Reading a Minibinder Interface on a KH Domain Protein

The surface this binder covers is mostly helical, a patch of leucines, valines and other nonpolar side chains bordered by charged ones. It belongs to a KH domain-containing protein from the Patescibacteria group. None of these binders was made or tested, and all structures and outcomes are computed.

Target sequence: MTIKEYLIKLCKHVGLTEEQFSIELEETDEITSAKLVLPEEESGLFIGYNGETLQALQRLIRVSFFDQLEKKIFKLNVNDYREQQEEQLREKVINIAQKVLETGEAYTFSFLPAHDRFLVHTILSSRENFSGLISESAGEGRDRYLTIRLKTQDEQAKK

Starting binder, 65 residues: SEEEIEELEKLVEKALKEGSVEAFRKAFRKLVRMLIAAENDEEEDEEVLKKAPELLLKFIESSEN

Modelled complex:
């Protein structure tokens, strides 16, 4: 049974008709990607709170189809959920960065996973209007946090 | 845990016997909760990832017969 066949059967067993969904697969030499295209009102079953269900299902498929994946990275998405989450974070970071510039007061995020912390660093480094800002990670493990603040005089001189 | 795996097995067996969408959704949600909870406990994560995916895959394969 292929990954696509498994996902089709999973959708049918949770009560979706064939007209309600489609499965899009894309493969490169390094990555196998699957996208469940669902009606918005049905997508929550596969996304869950803060995407926890989506992440669990991705892990389930990575384990269940390990041999078929041939060491490729497996990625799973539902509609445009991952794109929407990234855009929401980007908008939040831009707003925060502007406030830090205006007030001089540092902002500390609650927990962010490594991917999201990398995105924050990238946004600040890619925009000239944020050149006076720096993002710093501190803490360890699951207590790791990220702060956006003004650069010091020494940090500005190092460019 | 062994108790949660046994509960999942009972939910899967019920879903096979009834063949209903609601029974399968219940088993699916239980599996997802187990995977989420196990992510932070390496020993339990290995046990869940070993047994739980096999149960769901077996259900999906056998329901075609």
């Amino acid at each position: 049974m292929t990954i696509k066949e498994y996902l089709i059967k999973l959708c049918k067993h949770v009560g979706l008709t064939e007209e309600q969904f489609s499965i899009e697969l894309e493969e490169t030499d390094e990555i196998t990607s699957a996208k469940l295209v669902l009606p918005e009102e049905e997508s929550g079953l596969f996304i869950g709170y803060n995407g926890e269900t989506l992440q669990a299902l991705q892990r389930l498929i990575r384990v269940s189809f390990f041999d078929q994946l041939e060491k490729k990275i497996f990625k799973l998405n539902v509609n445009d959920y991952r794109e929407q989450q990234e855009e929401q974070l980007r908008e939040k970071v831009i707003n925060i960065a502007q406030k830090v510039l205006e007030t001089g007061e540092a902002y500390t995020f609650s927990f962010l996973p490594a991917h999201d912390r990398f995105l924050v660093h990238t946004i600040l480094s890619s925009r000239e209007n944020f050149s006076g800002l720096i993002s710093e990670s501190a803490g360890e493990g699951r207590d790791r946090y990220l702060t956006i603040r003004l650069k010091t005089q020494d940090e500005q001189a190092k460019k | 845990s062994e108790e949660e795996i046994e509960e999942l097995e009972k939910l899967v067996e019920k879903a096979l016997k009834e063949g209903s969408v609601e029974a399968f959704r219940k088993a699916f949600r239980k599996l997802v909760r187990m995977l989420i909870a196990a992510e932070n406990d390496e020993e339990e994560d290995e046990e869940v990832l070993k047994k739980a995916p096999e149960l769901l895959l077996k259900f999906i394969e056998s329901s075609e017969n």

The binder meets the target mainly through its second and third helices. Each mutant carries one or more swaps and is compared with the working design, the best so far, which is initially the starting binder.

Near the binder's C-terminus, Glu64 rests against the target's Lys9 and forms a salt bridge with it. Would you expect E64Q to destabilise the complex? No, predicted stability stays about the same. Gln64 makes no lasting contact, so this peripheral bridge seems to contribute little. The working design keeps Glu64.

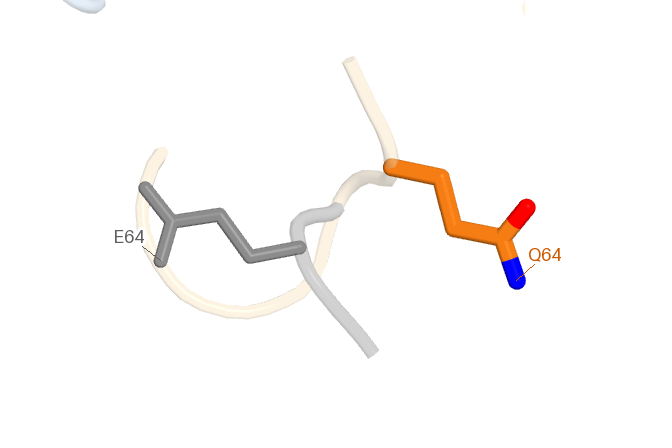
E64Q, with no target residue near enough to draw; in these close-ups the old side chain is gray, the new one orange and target residues blue. Throughout, dashed lines are the polar contacts of just the one model drawn; the text follows the consensus of the predictions, so the two can differ.

The binder's Arg29, in helix 2, only grazes the target's Leu45, while its Leu49, in helix 3, lies against the target's Val63. Is a mutant with R29K and L49M likely to gain or lose affinity? It is predicted to gain. Lys29 settles onto the target's Leu45, and Met49 reaches both Val63 and Arg59. Flexible methionine may cover more of this surface, although this comparison cannot divide the credit. Both swaps enter the working design.

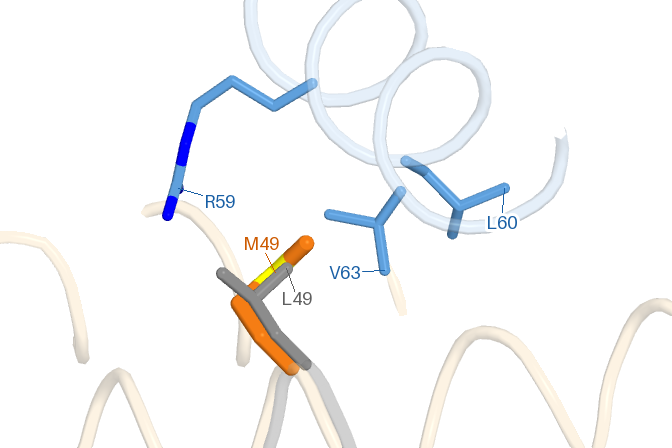
L49M beside the target's Arg59, Leu60 and Val63.

In helix 2, the binder's Arg25 lies against the target's Val14, hydrogen bonds to its backbone and forms a salt bridge with Glu42. The binder's Ile36 touches the target's Glu52. How would you characterise R25F together with I36K? Very unfavourable: predicted binding suffers badly. The mutant has no reliable pose, so its contacts cannot be read. Phenylalanine can make neither of arginine's polar bonds, a plausible cause, but I36K may contribute. Neither swap is kept.

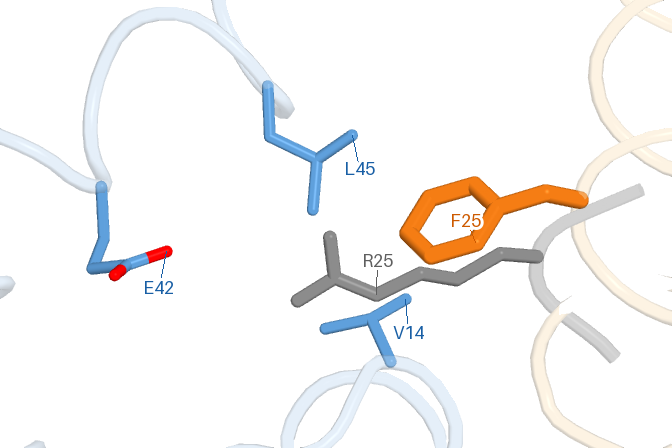
R25F with the target's Val14, Glu42 and Leu45.

Also in helix 2, the binder's Phe24 sits against the target's Leu10, His13 and Val14, and its Glu39 skims the target's Arg59. How does a mutant with F24L and E39L fare against the working design? It is predicted to fare far worse. Leu39 meets the target's Ala56 and Arg59, but Leu24 retains only His13, and the binder's Val21 loses the target's Val14. Leucine may be too small to replace the ring, though the swaps are not tested apart. Both are dropped.

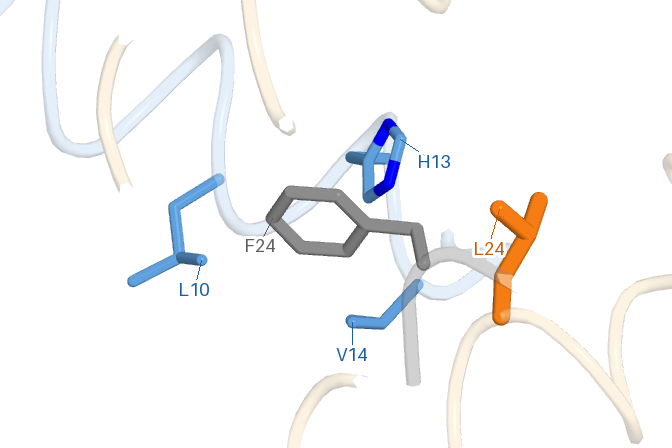
F24L, from the mutant with E39L, near the target's Leu10, His13 and Val14.

Another mutant pairs F24L with L57A in helix 3, where the binder's Leu57 leans on the target's Tyr6. Does this pair compromise binding? Yes, predicted binding is severely compromised. Ala57 has no stable contact, Leu24 again reaches only the target's His13, and the binder's Val21 again leaves Val14. The repeated pattern casts suspicion on F24L without isolating it, since lost packing on Tyr6 could also be costly. The working design is unchanged.

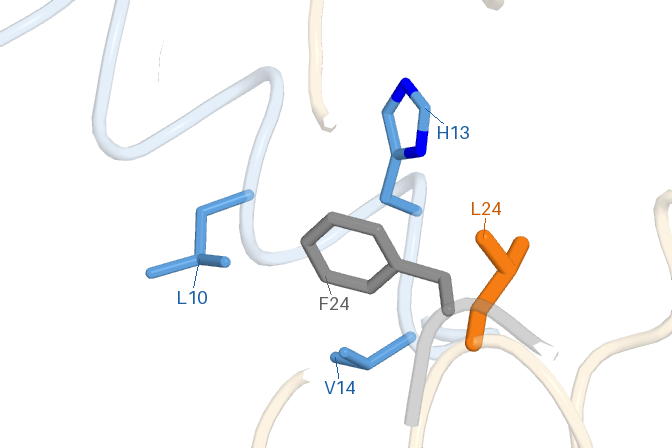
F24L, from the mutant with L57A, near the target's Leu10, His13 and Val14.

The binder's Leu35, in helix 2, presses against the target's Ala56 and Leu60. Would you expect L35A to destabilise the complex? No, the complex is predicted to be more stable. Ala35 merely brushes the target's Ala56 and Arg59, so the contacts do not explain the gain. A smaller side chain may relieve crowding, and alanine is a good helix former. L35A joins the working design.

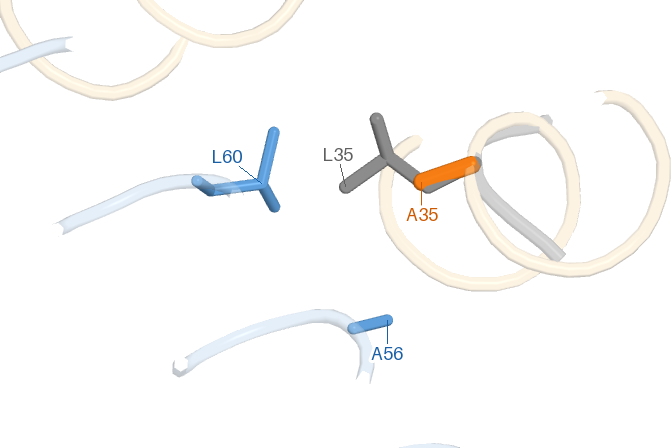
L35A opposite the target's Ala56 and Leu60.

One helical turn earlier, the binder's Leu31 rests on the target's Leu60. Is L31M likely to gain or lose affinity? It is predicted to lose. Met31 holds no consistent contact, even though the binder's Ala35 now touches the target's Leu60. Leucine's compact, branched shape probably fits this spot better than a flexible chain. Leu31 stays.

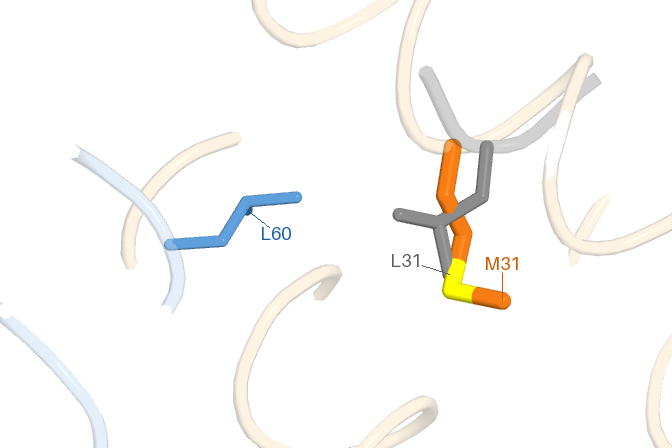
L31M near the target's Leu60.

The binder's Arg25 now lies along the target's Val14 and Leu45, with its polar bonds to the Val14 backbone and Glu42 intact. Its Met49 spans the target's Arg59, Leu60 and Val63. What is the effect of R25H with M49L? Strongly unfavourable: modelled binding drops sharply. His25 keeps the packing but neither polar bond, probably because it is shorter and mostly uncharged, and Leu49 touches only Arg59. The binder's Leu31 also loses the target's Leu60, and its Asp45 loses a salt bridge to Arg59. Either swap could contribute, and neither is kept.

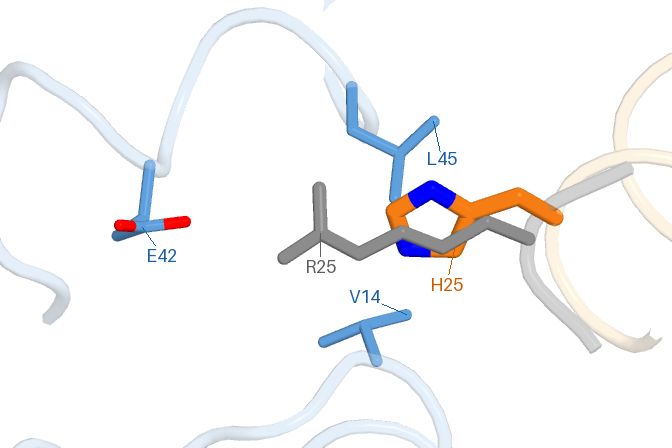
R25H with the target's Val14, Glu42 and Leu45.

L31W replaces the binder leucine that rests on the target's Leu60. How does this mutant compare with the working design? It is predicted to fare far worse. Trp31 reaches the target's Ala56, Leu57 and Leu60, but elsewhere the binder's Met49, Pro53 and Leu56 lose the target's Leu60, Val63 and Tyr6, respectively. The bulky ring may push helix 3 out of position. As with methionine, the shape seems a poorer fit than leucine, which stays.

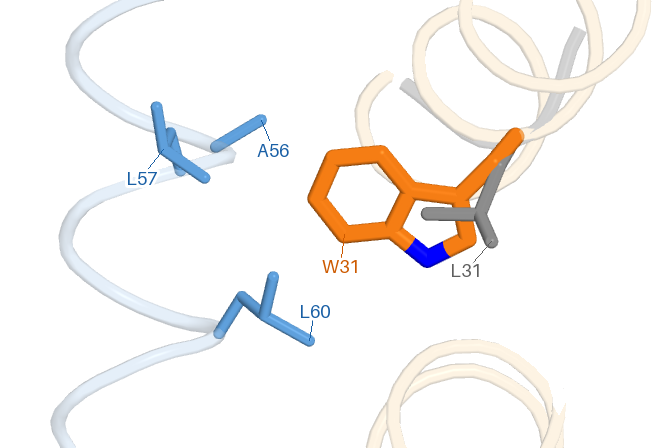
L31W among the target's Ala56, Leu57 and Leu60.

The binder's Pro53, within helix 3, nestles against the target's Leu60 and Val63. Does P53V compromise binding? Yes, predicted binding is much weaker. Val53 touches the target's Val63 and Ser64 but not Leu60, and the binder's Glu61 loses the target's Met1. Proline often bends a helix, and here it may shape helix 3 to the surface. The working design keeps it.

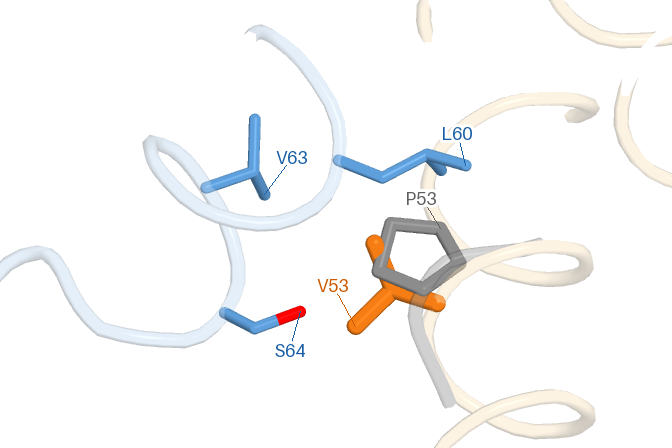
P53V with the target's Leu60, Val63 and Ser64.

Asn65, at the binder's C-terminus, makes no lasting contact with the target. Would you expect N65H to destabilise the complex? No, computed stability is essentially unchanged. His65 only skims the target's His13, and a hydrogen bond appears between the binder's Asn40 and the target's Arg142. The chain end is probably too loosely placed to matter much. Asn65 remains.

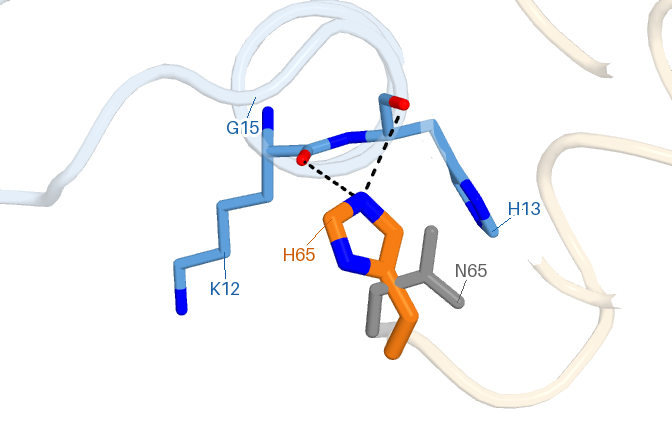
N65H near the target's Lys12, His13 and Gly15.

M49L on its own restores the starting residue where the binder's Met49 spans the target's Arg59, Leu60 and Val63. Is this mutant likely to gain or lose affinity? It is predicted to lose. Leu49 retains only Arg59, and a new contact from the binder's Ala35 to the target's Leu60 does not compensate. Methionine's reach therefore seems useful, which supports a role for L49M in the earlier gain. The loss is milder than with R25H included, suggesting that R25H has a cost of its own. Met49 stays.

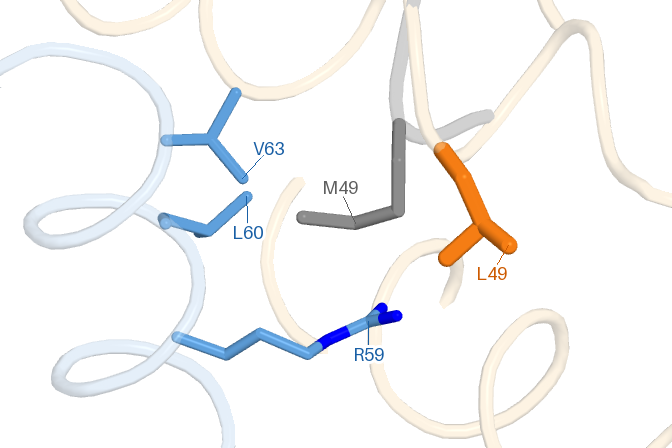
M49L beside the target's Arg59, Leu60 and Val63.

The binder's Glu39, in helix 2, now lies against the target's Arg59 and forms a salt bridge with it. How would you characterise E39M? Neutral: predicted binding is about the same. Met39 packs against the target's Ala56 and Arg59, while the bridges to Arg59 from both binder positions 39 and 45 disappear. Nonpolar contact may offset the lost charge pairing. This tolerance also hints that F24L is the main liability when paired with E39L. Glu39 is retained.

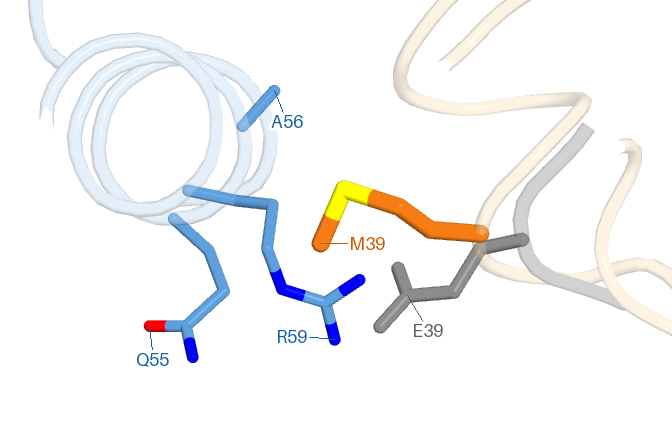
E39M with the target's Gln55, Ala56 and Arg59.

Early in helix 2, the binder's Val21 touches the target's Val14 and Gly15. How does V21I fare against the working design? It is predicted to fare about equally. Ile21 meets the same residues, so its extra carbon apparently finds nothing more to cover. Val21 stays.

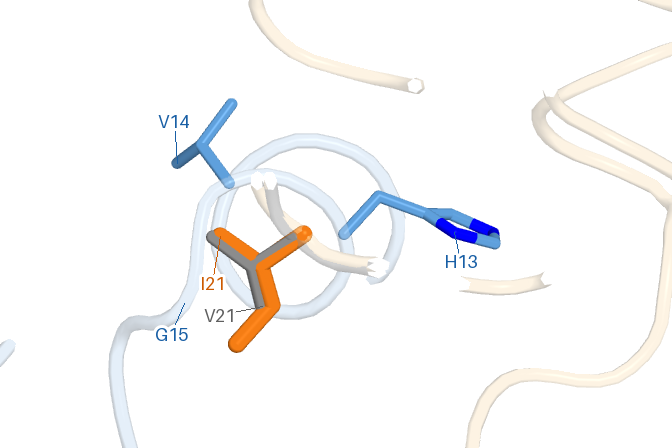
V21I next to the target's His13, Val14 and Gly15.

The binder's Val32, in helix 2, sits on the target's Thr53, and its Glu39 pairs with the target's Arg59. Does V32A with E39R compromise binding? Yes, predicted binding is weaker. Ala32 only grazes the target's Thr53 and Ala56. Arg39 lies against the target's Arg142, bringing like charges together, and the binder's Asp45 loses its bridge to Arg59. Thinner packing and charge repulsion are both plausible causes. Neither swap is adopted.

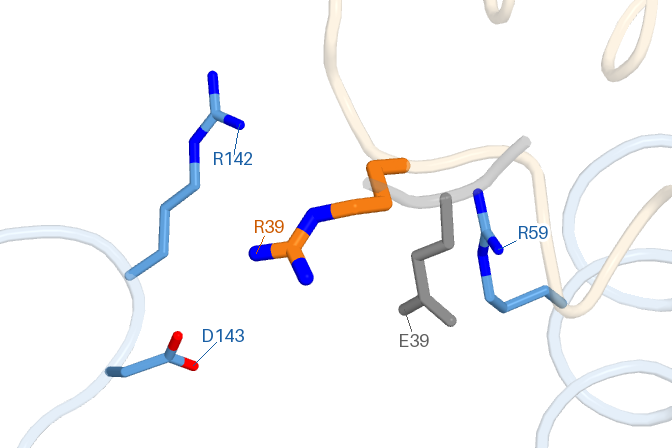
E39R near the target's Arg59, Arg142 and Asp143.

The binder's Leu57 leans on the target's Tyr6. Would you expect L57I to destabilise the complex? Yes, the complex is predicted to be less stable. Ile57 still touches Tyr6, so the cause is not obvious. The binder's Ile60 gains the target's His13 while its Pro53 loses Val63, hinting that isoleucine's branch near the backbone shifts helix 3. Leu57 is kept.

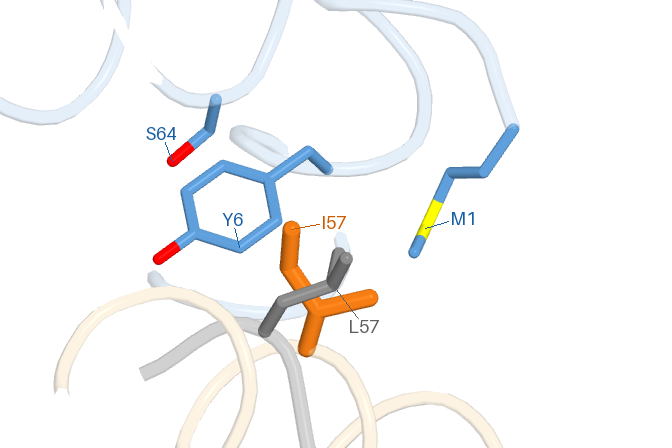
L57I with the target's Met1, Tyr6 and Ser64.

The binder's Ala35 brushes the target's Ala56 and Arg59. Its Ile60, in helix 3, fits among the target's Met1, Tyr6, Lys9 and Leu10, with a backbone hydrogen bond to His13. Is A35W with I60Y likely to gain or lose affinity? It is predicted to lose. Trp35 covers the target's Ala56, Arg59 and Leu60, while Tyr60 picks up Glu5 but gives up Leu10 and the His13 bond. The binder's Glu39, Asp45 and Met49 all lose interactions with Arg59. Either large ring may crowd its site, and both are dropped.

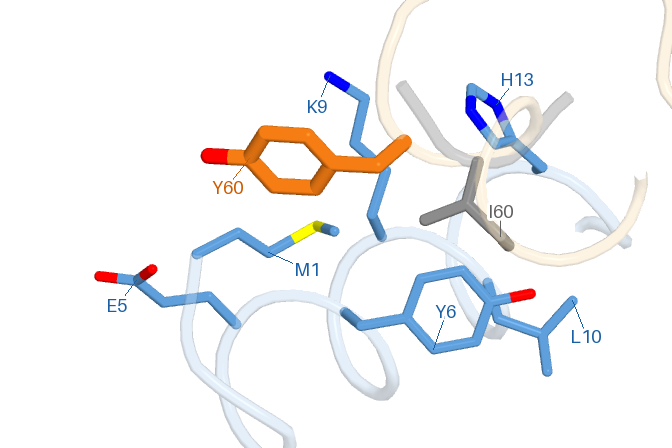
I60Y among the target's Met1, Glu5, Tyr6, Lys9, Leu10 and His13.

The best design overall carries R29K, L35A and L49M. It is predicted to bind far better than the starting binder, and its interface is modelled with confidence.

Final binder: SEEEIEELEKLVEKALKEGSVEAFRKAFKKLVRMAIAAENDEEEDEEVMKKAPELLLKFIESSEN

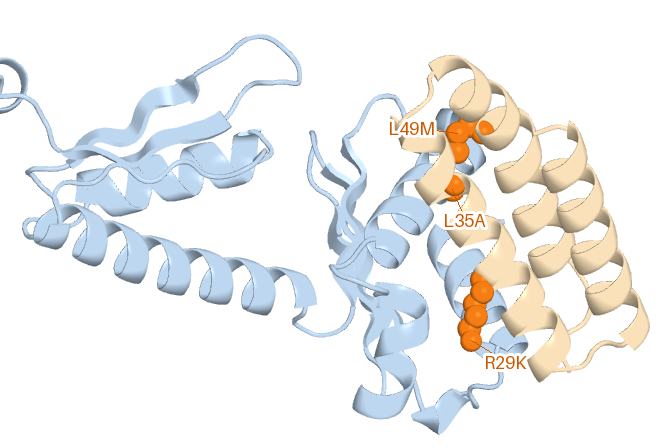
The final complex, with the target pale blue, the binder pale orange and side chains that differ from the start shown as orange spheres.

For this target, the predictions favour closely fitted nonpolar side chains and a well-placed arginine. On binder helix 2, they favour Phe24 by the target's His13, Arg25 bonding to the target's Glu42 and Val14 backbone, Leu31 on the target's Leu60, and a small residue at 35. The evidence for positions 24 and 25 comes from paired swaps. The binder's Phe28, never varied, sits centrally among the target's Leu10, Leu45, Phe46, Thr53 and Leu57.

On binder helix 3, they favour flexible Met49 and rigid Pro53 over the target's Leu60 and Val63, and Leu57 against the target's Tyr6. Binder positions 21, 39, 64 and 65 tolerate the single swaps tried, with no predicted gain. The predictions argue against methionine or tryptophan at binder position 31, leucine at 49, valine at 53 and isoleucine at 57. Less certainly, they also disfavour shrinking the binder's Phe24 or Val32, placing large rings at 35 or 60, and putting positive charge at 39, beside the target's arginines.